The target is a protease complex subunit PrcB family protein from Flavobacterium.

Target sequence: MKKIVLICSFLFLLMGCSSDESSEFNESAVQYSLIAQNDFSVSTTESFIESKLVIKDIKSWTTFLATINGQSQLTATFTETEIDFTKYQIIAVFDEIRHYGGYSVDITRIVENGNKIVIQVEHLKKGNIATVVTHPFHIIKMPRSNKKVIFKEIKT

Starting minibinder sequence: DKEEEEKIYKEYMTQYKIQLFYNKNLIEAIEEDPDEEVIEEFSIFLKKFSIFLKRFSRFLKSN

Co-folded model of the target and the binder:
């Protein structure tokens, strides 16, 4: 009797959801929208690491906006700055400082599998001959998720 | 000279604050689930962040 009840409960859980086992083996594309993608000029020539941020609440977002606006009113170029974090989360990627113009950092794909969100990051623009110090970035809005976010760098 | 130094200082502080945000995200991810991929990412971050801090420290000492 107890084993039969457990089997029925397990089957009921399977019926009530979007194919949990299929989700673990299959990737589902996640739609996202652009907040900003550009670079900004910096005065330093210091090499700087890539930064990969996940922003899930208004306090973190407000702090982030104040941080990047501290020098250049960068958020004036954003498609939106008021975000409903009950529905969305923000992904922000920053490249290292580049010594030439024409570089980019690009979020090219977001997928959901099993228990993870995977953010694919590429560097599609490979620079040009303009000798300017730049800091490329890409910021997007995606549906809120409690899944762990993993970044995958694609090198070309 | 002083205007340029202030601009450079603000740029270092902006980069530093972004790195602190990234550090917090990585620590929270490790605390939730110490996945080898996240631990690897944190290790790379720490190596590069220490280089940044060394450069920032040199700038502060020279001014």
């Amino acid at each position: 009797m107890k084993k039969i009840v457990l089997i029925c409960s397990f089957l009921f859980l399977l019926m009530g959801c979007s194919s949990d086992e299929s989700s673990e083996f299959n990737e589902s594309a996640v739609q996202y929208s652009l907040i900003a993608q550009n670079d900004f000029s910096v005065s330093t020539t210091e090499s700087f690491i890539e930064s990969k941020l996940v922003i899930k609440d208004i306090k973190s977002w407000t702090t982030f906006l104040a941080t990047i606006n501290g020098q250049s009113q960068l958020t004036a170029t954003f498609t939106e700055t008021e975000i409903d974090f009950t529905k969305y989360q923000i992904i922000a990627v920053f490249d290292e400082i580049r010594h030439y113009g024409g570089y980019s950092v690009d979020i090219t794909r977001i997928v959901e599998n099993g228990n993870k969100i995977v953010i694919q990051v590429e560097h599609l623009k490979k620079g040009n001959i303009a000798t300017v110090v730049t800091h490329p970035f890409h910021i997007i809005k995606m549906p809120r998720s409690n899944k762990k976010v993993i970044f995958k760098e694609i090198k070309t | 000279d002083k205007e340029e130094e202030e601009k450079i200082y603000k740029e270092y502080m902006t980069q530093y604050k972004i790195q602190l945000f990234y550090n917090k995200n990585l620590i929270e991810a490790i605390e939730e689930d110490p996945d080898e991929e996240v631990i690897e990412e944190f290790s790379i971050f720490l190596k590069k962040f220490s280089i940044f801090l060394k450069r920032f420290s040199r700038f502060l000492k020279s001014n």

Every structure here is predicted, and every outcome is computed from those structures, not measured.

Q: What does E11G, in the binder's first helix, do to the starting design?

A: It is computed to be unfavorable. Binder Glu11 lies against target Val42, Ser43 and Gln71 and hydrogen-bonds to Ser43 and the Thr44 backbone. Glycine has no side chain to do this, and the design finds no reliable placement. The starting sequence remains the template, meaning the best design so far.

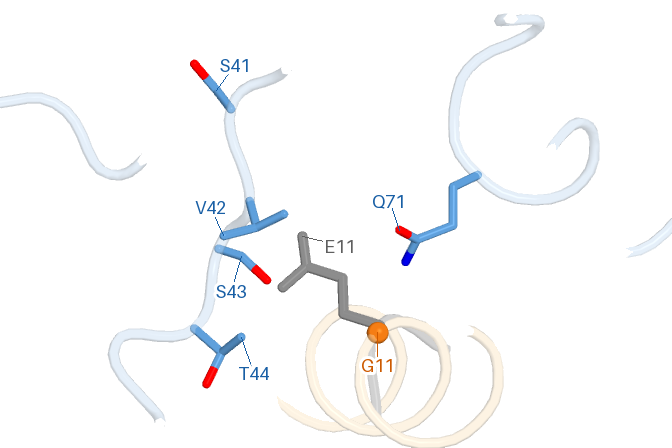
E11G beside target Val42, Ser43, Thr44 and Gln71, with the old side chain gray, the new residue orange and the target blue. Only one of the repeated predictions is pictured each time, with dashes for its possible hydrogen bonds; the text counts only contacts that most of the models share.

Q: What about N25D+E41L, one mutation in each helix?

A: The pair is computed to be strongly unfavorable, and its binding position is uncertain. In the template, binder Asn25 hydrogen-bonds to the backbone of target Val54, while binder Glu41 grazes target Lys52. Aspartate lacks asparagine's hydrogen-bond donor, which may matter, but either mutation could be responsible.

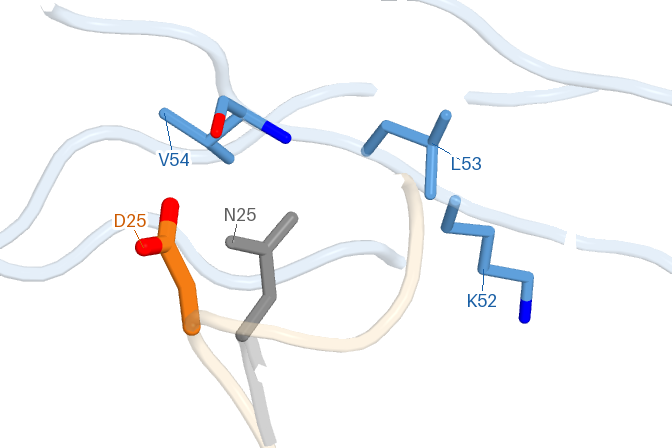
N25D overlaid on the template's pose, near target Lys52, Leu53 and Val54.

Q: How does E41Y fare on its own?

A: It is computed to be unfavorable, with no dependable docking arrangement. Binder Glu41 makes only light contact with target Lys52, but tyrosine may forfeit a useful attraction between their opposite charges.

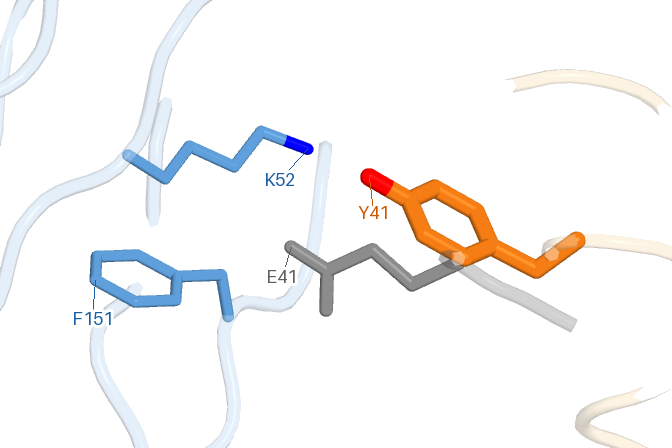
E41Y overlaid on the template's pose, near target Lys52 and Phe151.

Q: What follows from Y22L in the first helix?

A: The design is computed to be strongly unfavorable. Binder Tyr22 rests on the target strand formed by Ser51, Lys52 and Leu53. With leucine the binder cannot be placed with confidence, suggesting that a short, branched side chain is a poor substitute for a flat ring.

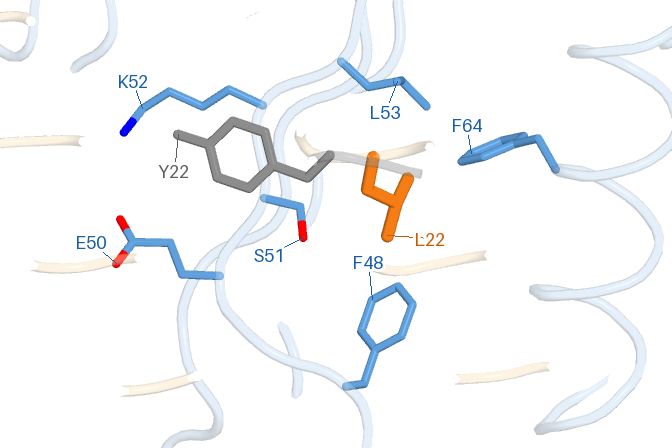
Y22L beside target Phe48, Ser51, Lys52 and Leu53.

Q: What happens when E11K reverses a charge?

A: The reversal is computed to be strongly unfavorable and leaves the docking unresolved. Lysine cannot accept the hydrogen bonds that binder Glu11 makes with target Ser43 and Thr44. Together with E11G, this points to a need for an acceptor facing that loop.

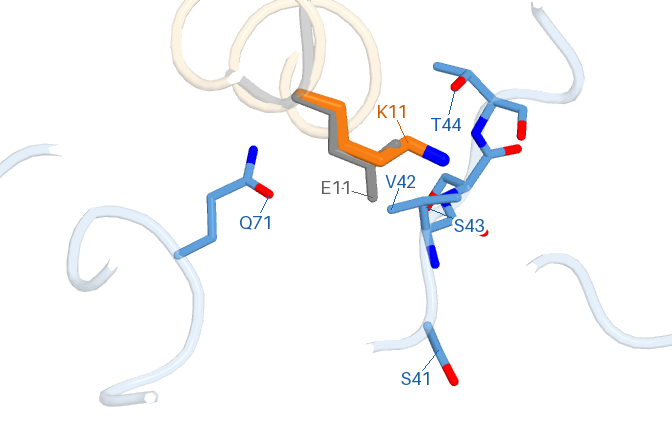
E11K overlaid on the template's pose, near target Val42, Ser43 and Thr44.

Q: How does R55K, late in the second helix, compare?

A: It is computed to be about neutral, so the template stands. Binder Arg55 forms a salt bridge with target Glu46, whereas lysine touches Glu46 and Ser47 without one. Binder Thr14 also gains contact with target Gln71. The bridge appears dispensable.

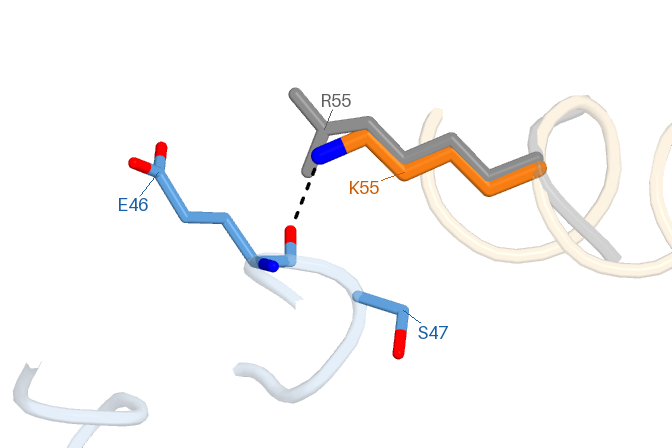
R55K beside target Glu46 and Ser47.

Q: What is the effect of F21M in the first helix?

A: It is computed to be favorable and becomes the template. Binder Phe21 sits against target Leu53, Ser60 and Phe64. Methionine keeps the hydrophobic partners and lets go of Ser60, while binder Tyr12 leaves target Thr44. A flexible nonpolar chain may fit this patch more comfortably than a rigid ring.

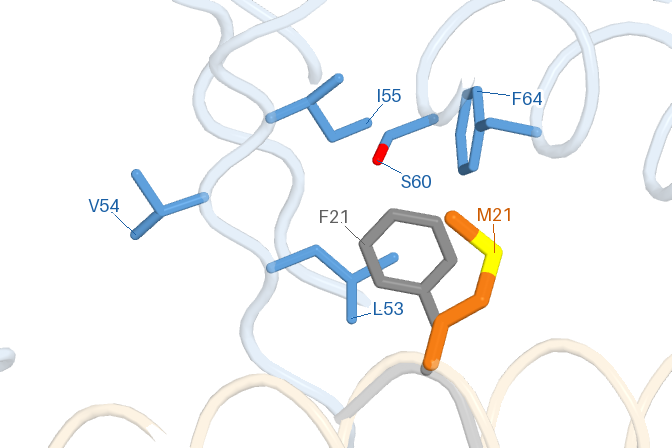
F21M beside target Leu53, Ser60 and Phe64.

Q: What comes of E5R+K17G, both in the first helix?

A: Together they are computed to be favorable, and both are carried forward. Binder position 5 has no consistent target contact before or after. Binder Lys17 leans on target Thr67, which glycine only brushes. These contacts do not explain the gain, and neither mutation can be credited alone.

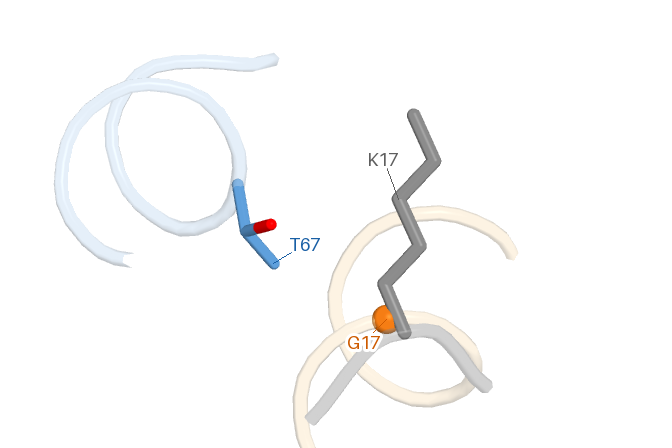
K17G beside target Thr67.

Q: And D35L+F52M, in the connecting loop and second helix?

A: This design is computed to be strongly unfavorable and lacks a reliable placement. In the template, binder Asp35 forms a salt bridge with target Lys148, and binder Phe52 lies on target Ser47 and Phe48. Losing the charge, the ring or both could account for the result.

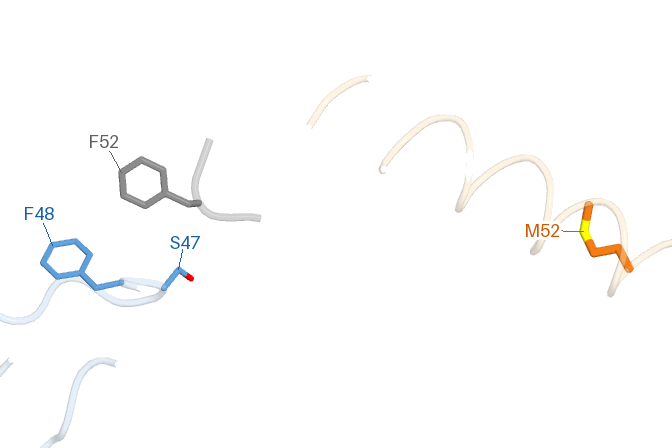
F52M overlaid on the template's pose, near target Ser47 and Phe48.

Q: What does A29E do near the end of the first helix?

A: It is computed to be strongly unfavorable, leaving the binder's position uncertain. Binder Ala29 has no persistent target contact, so lost contacts offer no explanation. A larger, charged side chain might disturb the binder's own fold.

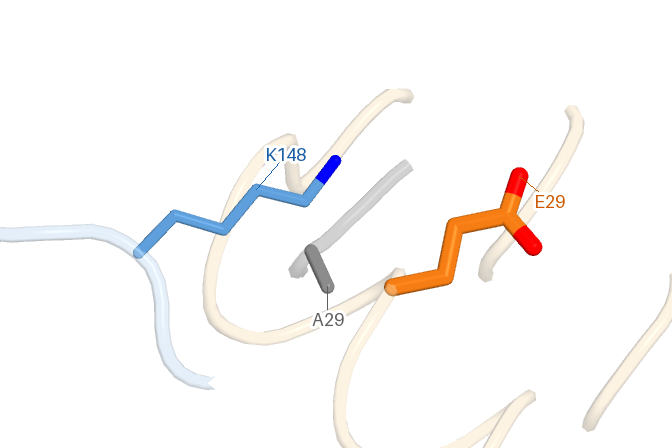
A29E overlaid on the template's pose, near target Lys148.

Q: What if N25Q lengthens an amide side chain?

A: The change is computed to be favorable and joins the template. Binder Gln25 keeps the hydrogen bond to the target's Val54 backbone, adds one to the Lys52 backbone, and settles against Leu53 and Val54. The extra reach probably suits this strand. Among shifts elsewhere, binder Tyr12 gains a hydrogen bond to target Glu46 and binder Ile18 meets target Phe48, while binder Gln19 leaves target Ile49.

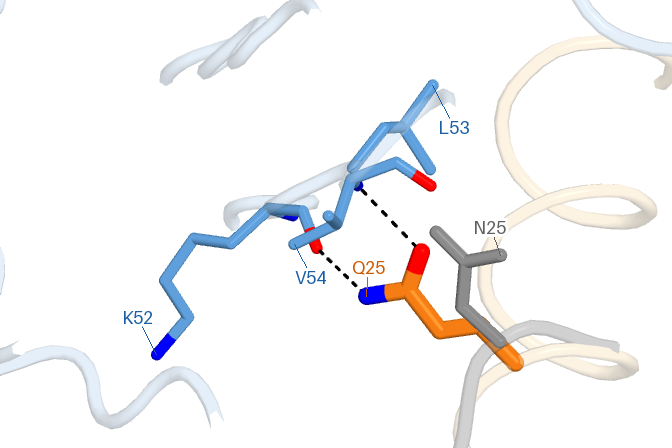
N25Q beside target Lys52, Leu53 and Val54.

Q: How does Q19N+Y22F, in the first helix, turn out?

A: It is computed to be unfavorable. Binder Phe22 covers target Ser51, Lys52 and Leu53 as tyrosine does. Binder residue 19 switches from target Phe48 to Ile49, and binder Ile18 also loses Phe48. Poorer coverage of that ring may be the cost, though the missing tyrosine hydroxyl cannot be ruled out.

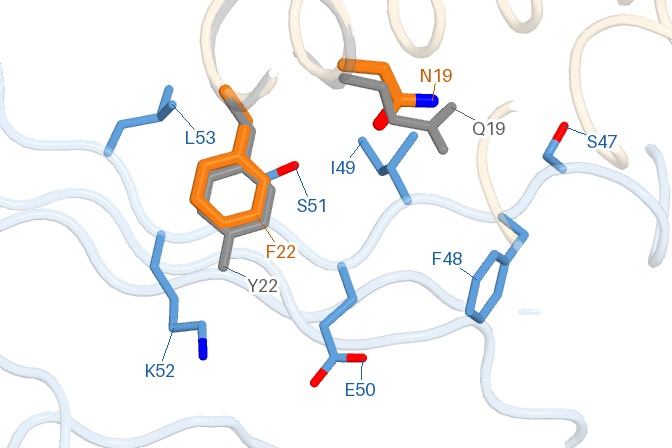
Q19N+Y22F beside the target stretch from Ser47 to Leu53.

Q: What results from N23M+R55N, one in each helix?

A: The combination is computed to be favorable and becomes the template. Binder position 23 makes no lasting target contact either way. Binder Arg55 by now only skims target Thr45, Glu46 and Ser47, whereas asparagine hydrogen-bonds to Glu46. Binder Lys10 gains a backbone hydrogen bond to target Gln71, and binder Gln15 and Tyr22 reach target Ile97 and Ile49, respectively. These additions may help, but the mutations' shares cannot be separated.

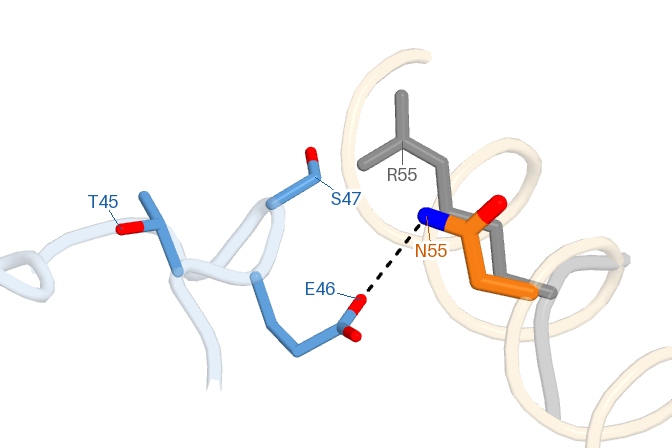
R55N beside target Thr45, Glu46 and Ser47.

Q: Where does M21Q+D33G, in the first helix and loop, lead?

A: It is computed to be strongly unfavorable. Binder Gln21 still touches target Leu53 and Phe64 and adds a hydrogen bond to the Ser60 backbone, but it puts a polar amide on a hydrophobic patch. Binder Gly33 loses the salt bridge to target Lys148, although binder Asp35 picks one up. Either mutation could be the cause.

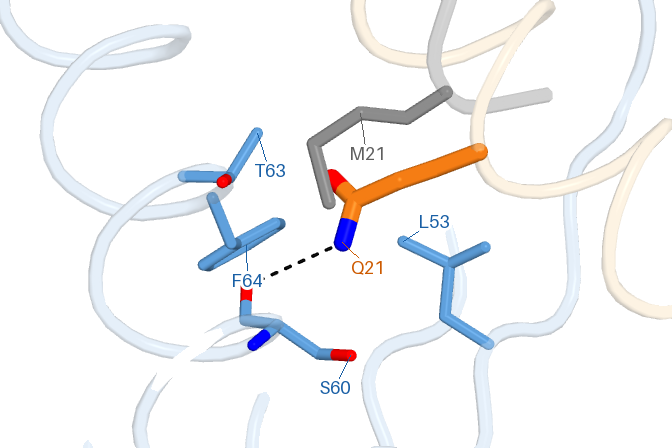
M21Q beside target Leu53, Ser60, Thr63 and Phe64.

Q: How does the second helix take K48F?

A: The mutation is computed to be roughly neutral and is not kept. Binder Lys48 and its phenylalanine replacement both touch target Ile49 and hydrogen-bond through their backbone to target Ser47. Neither interaction needs a charge, which may explain the tolerance.

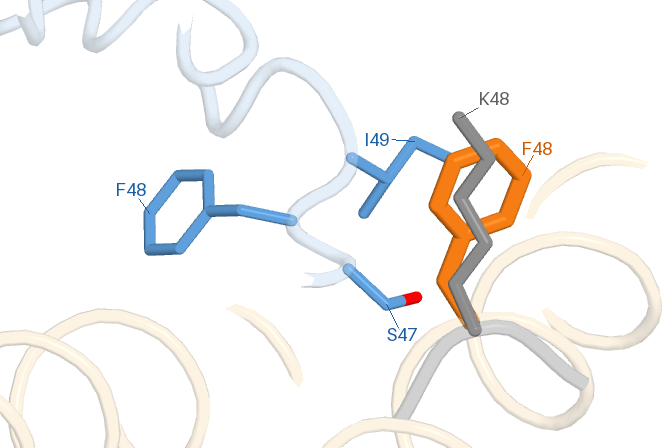
Binder mutation K48F beside target Ser47, Phe48 and Ile49.

Q: What about I18T, midway along the first helix?

A: It is computed to be strongly unfavorable. Binder Ile18 nestles among target Phe48, Ile68 and Phe94, while the smaller, polar threonine only grazes its neighbors. Binder Glu11 and Gln19 gain hydrogen bonds to the target backbone, but these apparently cannot make up for a poorly filled hydrophobic pocket.

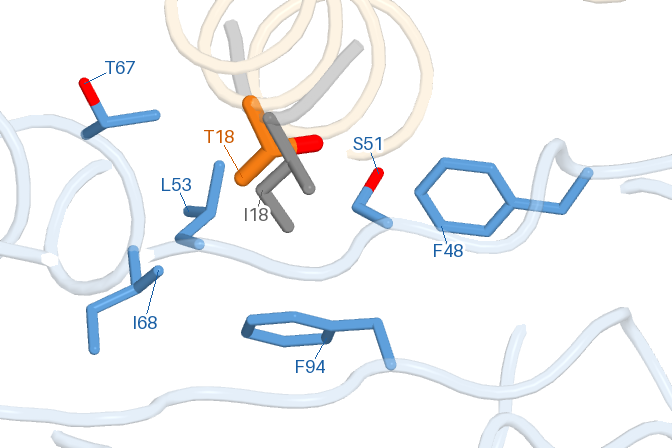
I18T among target Phe48, Leu53, Ile68 and Phe94.

Q: What happens when I8Y+G17Y puts two rings on the first helix?

A: The pair is computed to be strongly unfavorable. Binder Tyr8 adds target Thr44 to the existing Ser43 contact, and binder Tyr17 sits more fully on target Thr67 than glycine does. However, binder Lys10, Gln15 and Tyr22 lose their links to target Gln71, Ile97 and Ile49, respectively. Bulk at either site may shift the helix.

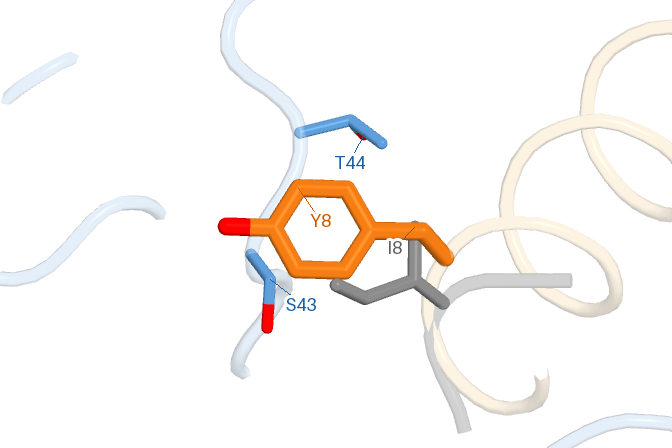
I8Y beside target Ser43 and Thr44.

Q: How does E11S+Q19A, which shortens two side chains, compare?

A: This design is computed to be strongly unfavorable. Binder Ser11 loses glutamate's hydrogen bonds to target Ser43 and hardly reaches the loop. Binder residues 18 and 19 both lose target Phe48. The result fits the earlier evidence for Glu11, though Q19A may contribute.

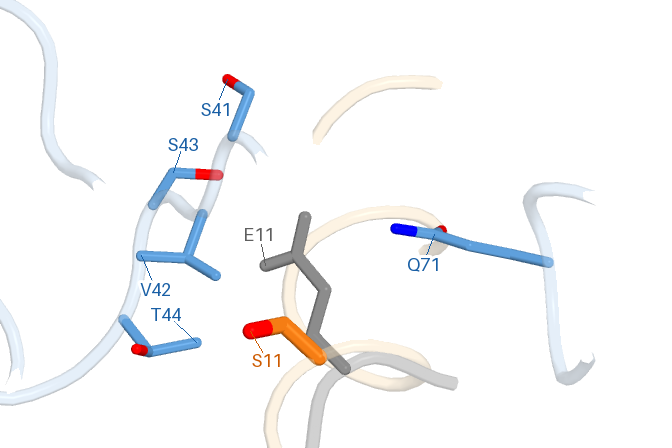
E11S beside target Val42, Ser43, Thr44 and Gln71.

Q: What is the effect of Q25L?

A: It is computed to be strongly unfavorable. Like binder Gln25, leucine touches target Leu53, but it cannot hydrogen-bond to the Val54 backbone. The salt bridge from binder Asp33 to target Lys148 also disappears. Taken with the asparagine, aspartate and glutamine designs, this suggests that the strand prefers an amide partner.

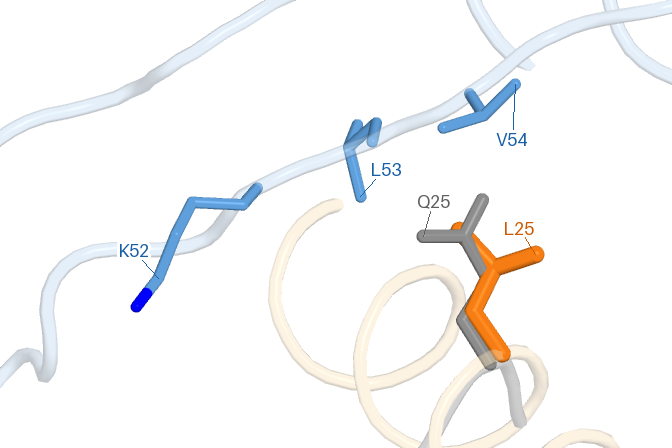
Q25L beside target Lys52, Leu53 and Val54.

The best design overall carries E5R+K17G+F21M+N23M+N25Q+R55N. It is computed to be strongly favorable relative to the start, with a confidently predicted interface.

Final sequence: DKEEREKIYKEYMTQYGIQLMYMKQLIEAIEEDPDEEVIEEFSIFLKKFSIFLKNFSRFLKSN

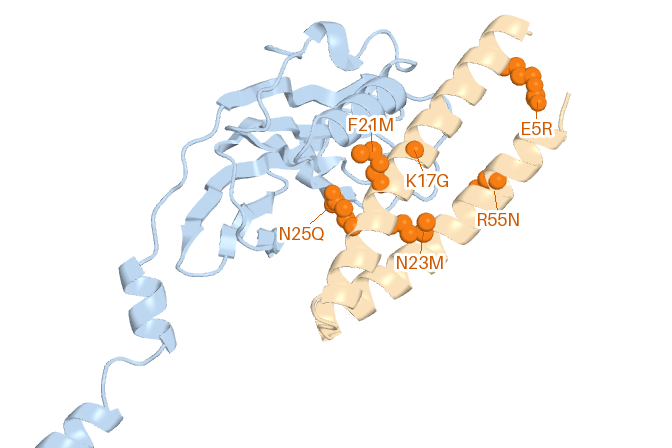
The whole final complex, with the target pale blue, the binder pale orange and side chains that differ from the start as orange spheres.

The predictions favor a binder whose first helix presents a hydrophobic center flanked by hydrogen-bonding side chains. In the center, binder Ile18 fills the space among target Phe48, Ile68 and Phe94, and a flexible binder Met21 meets target Leu53 and Phe64. The ring of binder Tyr22 covers the target strand from Ser51 to Leu53. On one flank, binder Glu11 offers a long, acidic side chain to target Ser43. On the other, binder Gln25 offers an amide to the backbone of target Val54.

Around this core, the predictions are consistent with keeping the binder's acidic residues near target Lys148 and Lys52, and a small alanine at binder position 29. Binder positions 48 and 55 appear more tolerant. The predictions argue against removing or reversing the charge at binder position 11, a small polar residue at 18, and leucine at 22 or 25. Less certainly, because the evidence comes from paired mutations, they also discourage a polar residue at 21, a shorter side chain at 19, and bulky rings at 8 and 17.